Substitutions in a minibinder against a Heimdallarchaeum HIT family protein

The target was a HIT family protein from Heimdallarchaeum, possibly a single domain of it.

Target sequence: MGCSWCDLDNSSNYFIYTSEHFNVYLSEDQSLLGRLILVLNRHASSLSDLTSEEIQDFFSNVKIIEKTLAESFGATMFNWSCLMNNSYKEQPCFPHVHWHCRPPYAHDVSFTGQVFSDPDFAHHYNNKRKLTVSSEVQHMIITSIRTSIKNNFTIL

Starting binder: SRIQEIFAKTLRAAWAEAKAAGKTETERKELLNFVIIYLRVEYGDEMDAKETKAVIAKVREVKRQLR

Predicted structure:
Amino acid sequence: MGCSWCDLDNSSNYFIYTSEHFNVYLSEDQSLLGRLILVLNRHASSLSDLTSEEIQDFFSNVKIIEKTLAESFGATMFNWSCLMNNSYKEQPCFPHVHWHCRPPYAHDVSFTGQVFSDPDFAHHYNNKRKLTVSSEVQHMIITSIRTSIKNNFTIL
Amino acid sequence: SRIQEIFAKTLRAAWAEAKAAGKTETERKELLNFVIIYLRVEYGDEMDAKETKAVIAKVREVKRQLR
């Protein structure tokens, strides 16, 4: 078995959508409501290996995702990071470019009757704090994101 | 397939309309990125892995023709 990111596909329960160059998945950890991951749909081990078209598509995704998370959940701050650490914890390793989008919240957010709190807003993340949600809530988060995307492009 | 033709037709129409409106090539390319995302969200539940690969190939073919 090689790269686990290469094996991940659209049948995942976390799958949200694809662009031309990225697959987008909801993070298993929803301590920050709407946290998601963009995965390059080609195996490349470093950001410096991305093509001009892949770079442009990444920022097209950024524009849509930030608008979508703001509309769906009231997000106002977005931290984007390409953190490769986990790809190197085991040998043999298969680093694959992916981006985390973390939307910290200055106040509690209520979604589907569940309250999401961010006590570390504007500070370092607490790596020990993790929140998994039920599969029903997960599906509702994904549906909200997809609906917002559709609504933003109705003019097309 | 029907979905492939929807993608192709939509991309060609968006490109032609933006060009007629005086959009630069860079602006038109960004528009296509947004249209692709919209279409993948709109039709994604109707596409299995095989159809998805075919749609990706069709999108690349159409983009080559627009240049």

All structures and binding outcomes here were predicted by computation rather than measured.

In the first round, the binder with E30L, F34L and Y38I was a weaker predicted hit than the starting design. E30 had formed a salt bridge with target K63, which leucine could not replace. L34 still lay against target S60, K63 and I64 but lost F153, while I38 kept F153 and traded K150 for I155. No single substitution could be blamed.

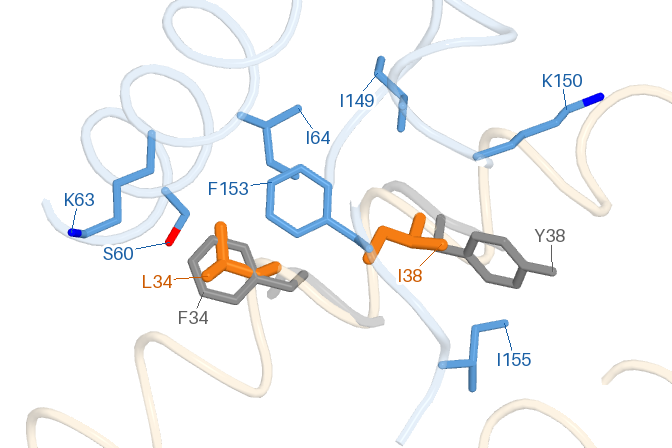
F34L and Y38I near target S60, K63, I64, K150, F153 and I155, with old side chains gray, new ones orange and target residues blue. Only one of the repeated predictions is pictured each time, with dashes for its possible hydrogen bonds; the discussion ignores those that don't recur across predictions.

With Y38R alone, the binder was predicted to hold the target about as firmly. Tyrosine had rested on target K150 and F153. Arginine kept both, reached I149 and I155, and hydrogen bonded to the K150 and F153 backbone. Its long stem and polar tip apparently made a fair exchange for the ring.

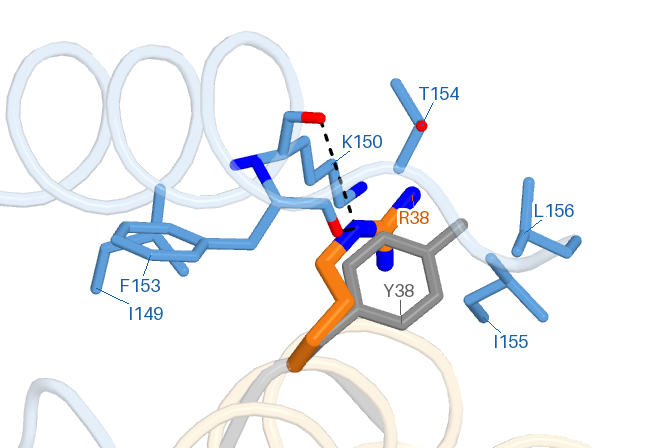
Y38R with target I149, K150, F153 and I155.

Next, D48S was predicted to be roughly neutral for binding. This binder loop residue had no consistent target contact, and serine only grazed target N10. Binder R60 gained a salt bridge to target E20, without evident benefit.

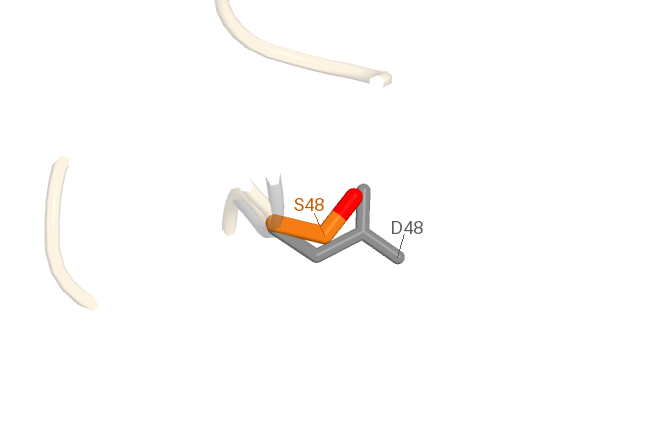
D48S, with no target residue close enough to be drawn.

Y38D made for a far worse predicted binder, with no reliable bound arrangement. Aspartate is probably too short to cover target K150 and F153 as tyrosine and arginine had, and it cannot donate arginine's hydrogen bonds.

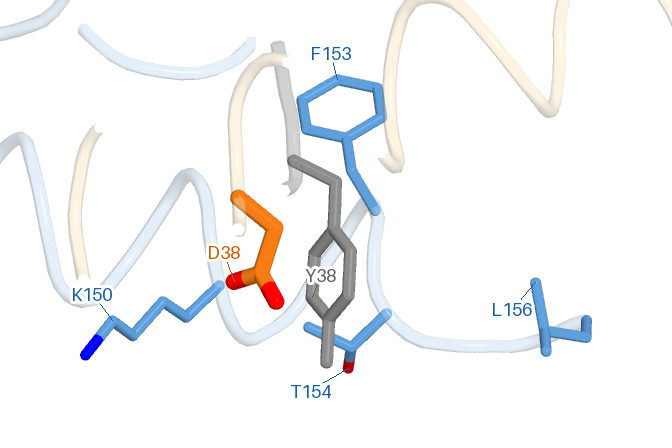
Y38D with target K150, F153, T154 and L156.

The binder with E30L, F34W and K63L was a much weaker predicted hit than the running best and could not be placed with confidence. It removed the salt bridges from binder E30 to target K63 and from binder K63 to target E20, and put a bulkier ring beside target I64 and F153. Any of these could have hurt.

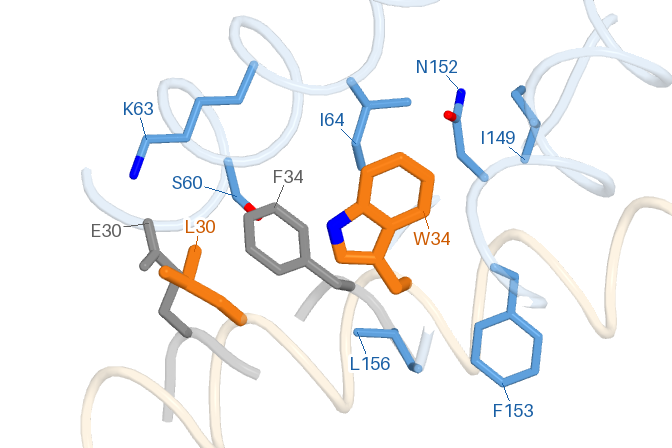
F34W and E30L with target S60, K63, I64 and F153.

With V41E, the modelled binder held the target far less firmly, and its position became uncertain. Valine, in the binder's second helix, had sat among target Y17, R146, I149 and K150. Despite those basic neighbours, the site seemed to need nonpolar contact, and burying a carboxylate there was probably costly.

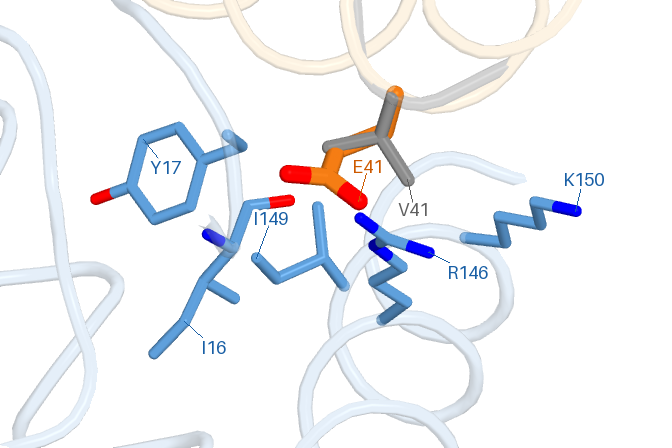
V41E, laid onto the earlier design's pose, with target Y17, R146, I149 and K150.

F34N was predicted to be detrimental to binding. Phenylalanine had filled the space between target S60, K63, I64 and F153, whereas asparagine only brushed S60, I64 and F153. A small amide likely left this greasy patch poorly covered.

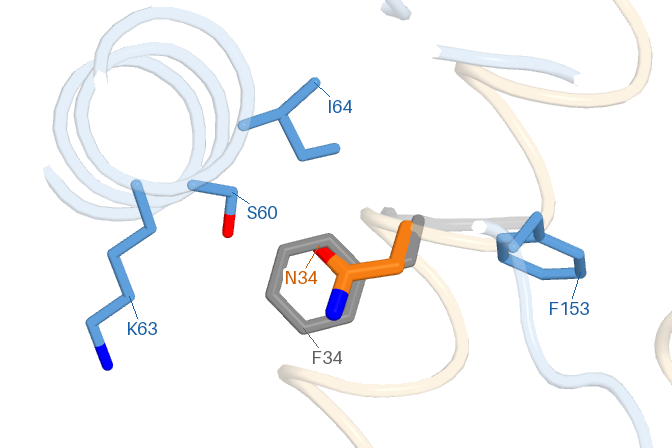
F34N with target S60, K63, I64 and F153.

I37K made for a much worse binder in the prediction, leaving no dependable complex to inspect. Isoleucine had nestled against target Y17, S19 and N61, where a long, charged side chain may not have fitted.

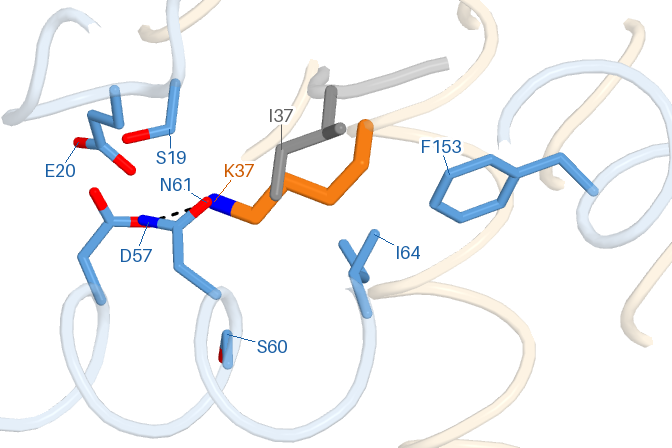
I37K with target S19, E20, D57, N61 and I64.

The binder with I37M was a far weaker predicted hit than the running best, again without a trustworthy placement. Methionine is nonpolar, so charge could not explain both results. The site by target Y17 and N61 seemed to need isoleucine's compact, branched shape.

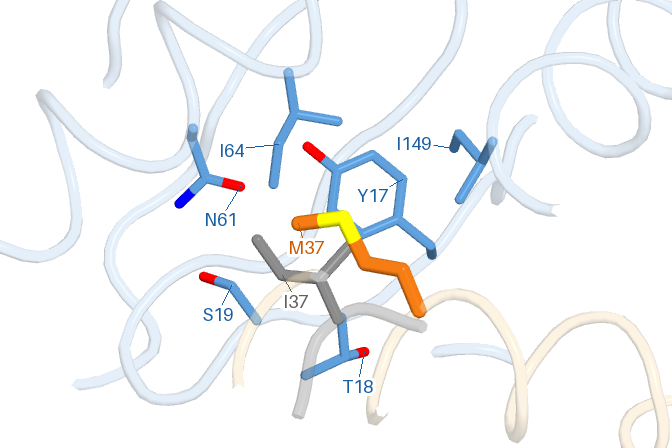
I37M with target Y17, S19, N61 and I64.

With F34M, the binder was expected to hold the target about as firmly. Methionine kept only target I64 from phenylalanine's contacts. Set beside asparagine, this suggested that sizeable nonpolar cover of I64 mattered more than an aromatic ring.

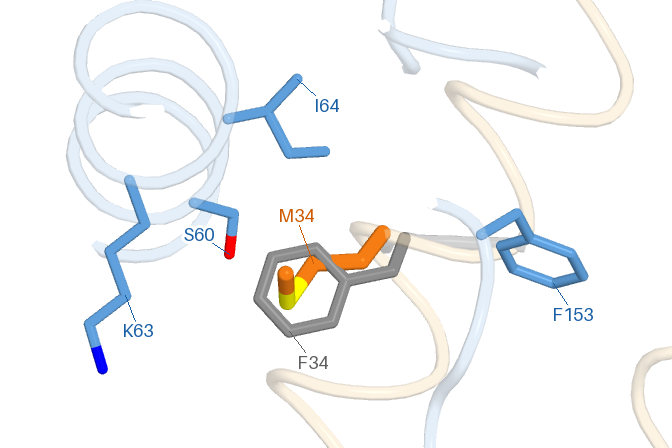
F34M with target S60, K63, I64 and F153.

Together, N33Y, I36Y and R40Y were predicted to harm binding. Y33 exchanged a hydrogen bond with target S60 for bonds with D57 and N61, Y36 moved from E20 to T18 and S19, and Y40 spread over F15, Y17 and T18. Meanwhile binder F34 lost target S60 and binder V41 lost target Y17. The rings may have disturbed the existing fit despite their new contacts.

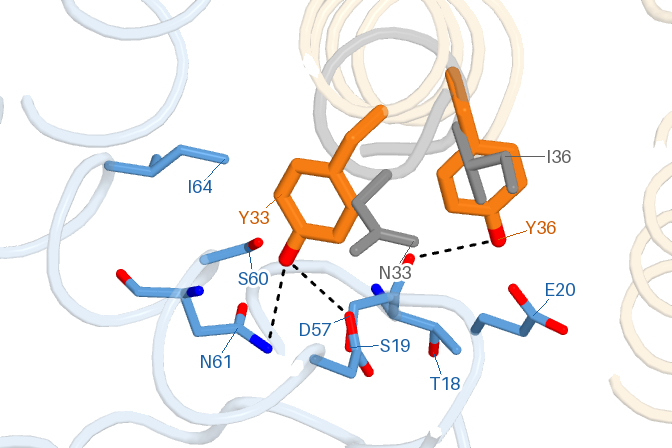
N33Y and I36Y with target T18, S19, E20, D57, S60 and N61.

T52Q made for a better predicted binder and became the running best. Both residues, in the binder's third helix, only skimmed target N10. Binder R60 gained a salt bridge to target E20, while binder R40 lost its hydrogen bond to target T18. That bridge had also appeared with D48S, so the contacts did not clearly explain the gain.

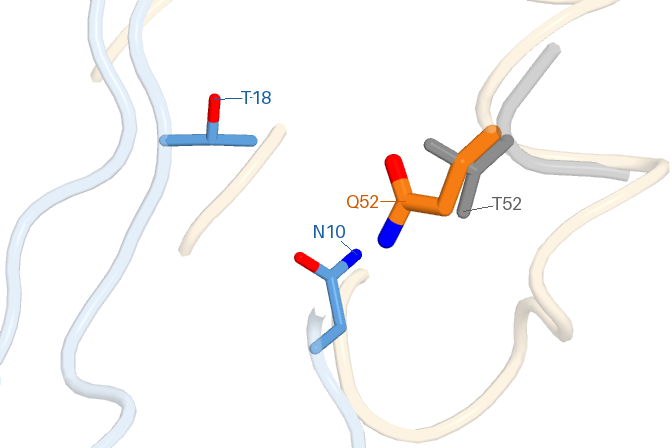
T52Q with target N10 and T18.

The binder with E30Y, Q52Y and K63H was a much weaker predicted hit than the running best, and its placement was unreliable. It replaced the new glutamine and removed the charges that had paired with target K63 and E20. Their separate costs could not be told apart.

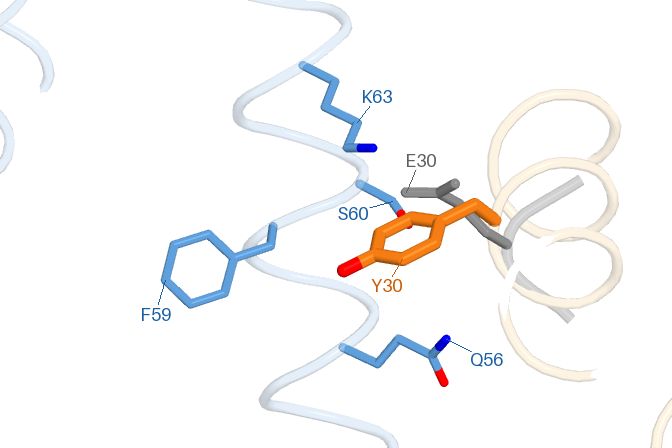
E30Y with target Q56, F59, S60 and K63.

With Y38R, E42I and G44V, the binder was predicted to hold the target more firmly, and all three were carried forward. R38 lay against target F153 and T154 and added hydrogen bonds to the K150 and F153 backbone. I42 rested on target K150, which glutamate had hardly reached. V44 met target F15 and R146, where glycine had made no steady contact. The wider nonpolar surface plausibly helped.

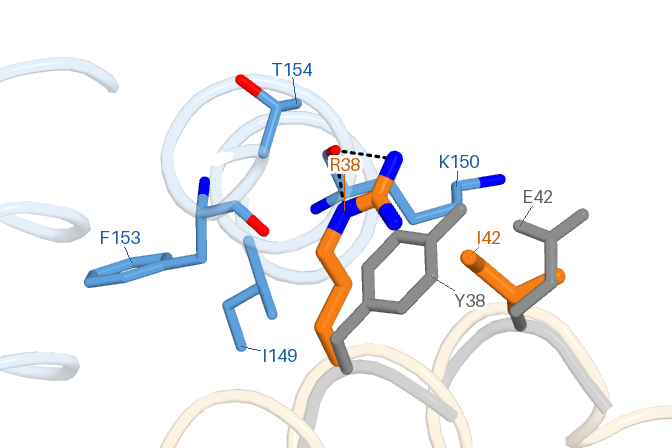
Y38R and E42I with target I149, K150, F153 and T154.

Applied to this binder, I36K, R38S and V41W were predicted to be highly detrimental, and no credible complex emerged. I36 had only grazed target E20, but serine could hardly match R38's reach to F153, and tryptophan may have overfilled valine's site between target Y17 and I149. The causes were not separated.

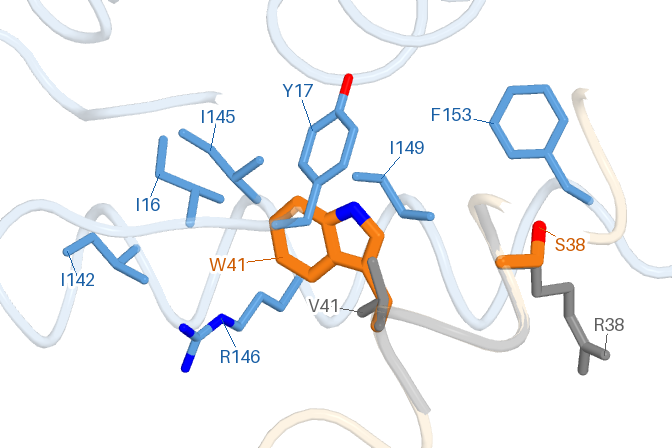
V41W and R38S, laid onto the earlier design's pose, with target Y17, R146, I149 and F153.

The reversion I42E made for an essentially unchanged binder in the prediction, so isoleucine stayed. Close contact with target K150 faded to a light touch at little apparent cost. Since Y38R had also been neutral alone, G44V was the likeliest source of their joint gain, though it was never tested by itself.

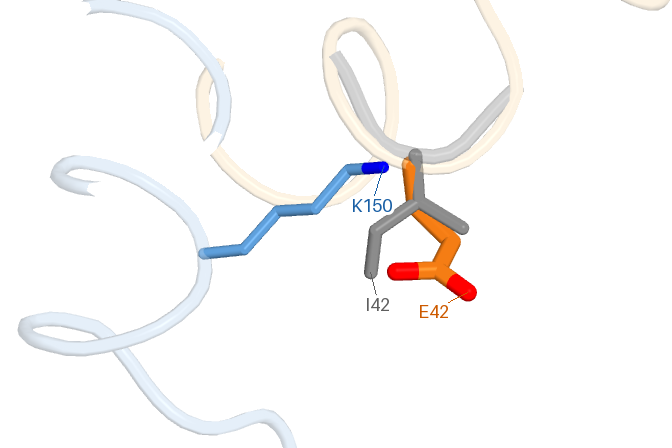
I42E with target K150.

The binder with I36T was a weaker predicted hit than the running best. Isoleucine's light touch on target E20 disappeared, as did binder I56's contact with that residue. The larger nonpolar side chain may have helped seat the binder around E20.

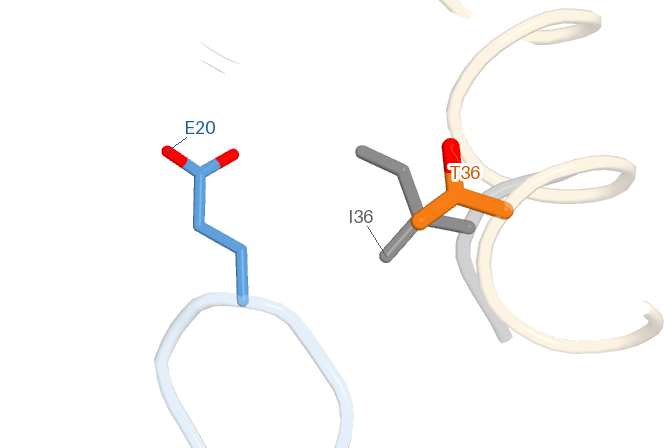
I36T with target E20.

With R60E, the modelled binder held the target much less firmly. Arginine had lain against target E20 and formed a salt bridge with it, whereas glutamate put two negative charges close together. Repulsion was the likely cause, and binder contacts with target T18 and K63 also suffered.

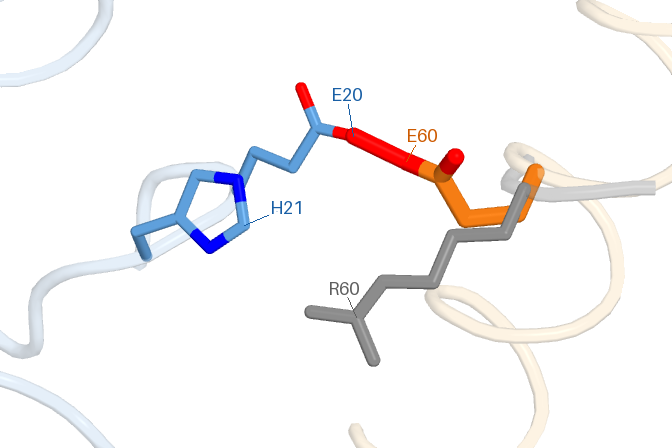
R60E with target E20 and H21.

R40S was predicted to be highly beneficial for binding and was kept. Serine still touched target T18 and hydrogen bonded to its backbone, giving up arginine's bond to the side chain. Binder I36 settled onto target S19 and E20, and the backbone of binder M47 bonded to target N10. Removing bulk probably let the surfaces sit closer.

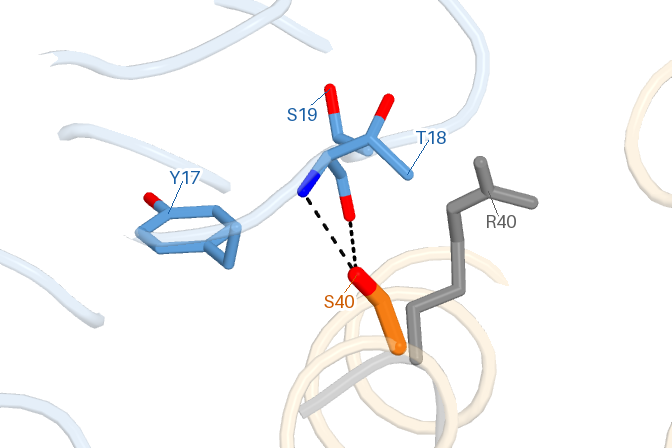
R40S with target Y17, T18 and S19.

The overall best carried Y38R, R40S, E42I, G44V and T52Q. It was predicted to bind far better than the starting design, with a confidently modelled interface.

Final binder: SRIQEIFAKTLRAAWAEAKAAGKTETERKELLNFVIIRLSVIYVDEMDAKEQKAVIAKVREVKRQLR

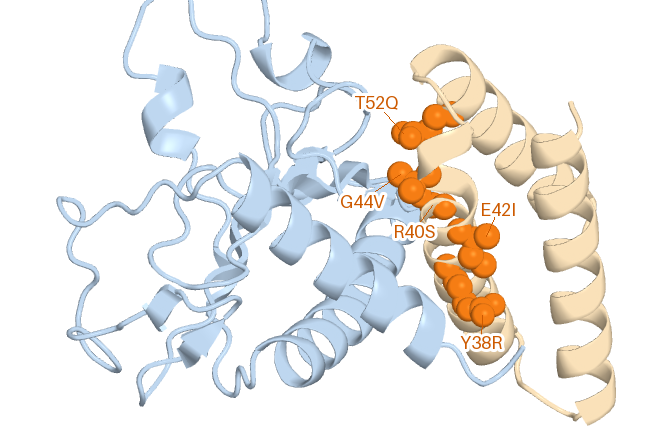
The whole final complex, with the target pale blue, the binder pale orange and side chains that differ from the start as orange spheres.

For this target, the predictions favored a closely fitted nonpolar face on the binder's second helix: I37 against target Y17 and N61, V41 among target Y17, R146, I149 and K150, and phenylalanine or methionine at 34 over target I64. Binder position 38 suited tyrosine or arginine beside target F153, position 36 preferred isoleucine to threonine, and position 42 was tolerant. Valine at 44 probably helped by covering target F15 and R146.

Around that face, the predictions favored a small serine at binder position 40 beside target T18, glutamine at 52 near target N10, and R60 facing target E20. The salt bridges from binder E30 and K63 looked worth keeping, though neither was tested alone. The things to avoid were acids at binder positions 38, 41 and 60, long unbranched side chains at 37, a small polar residue at 34, and adding several bulky rings at once.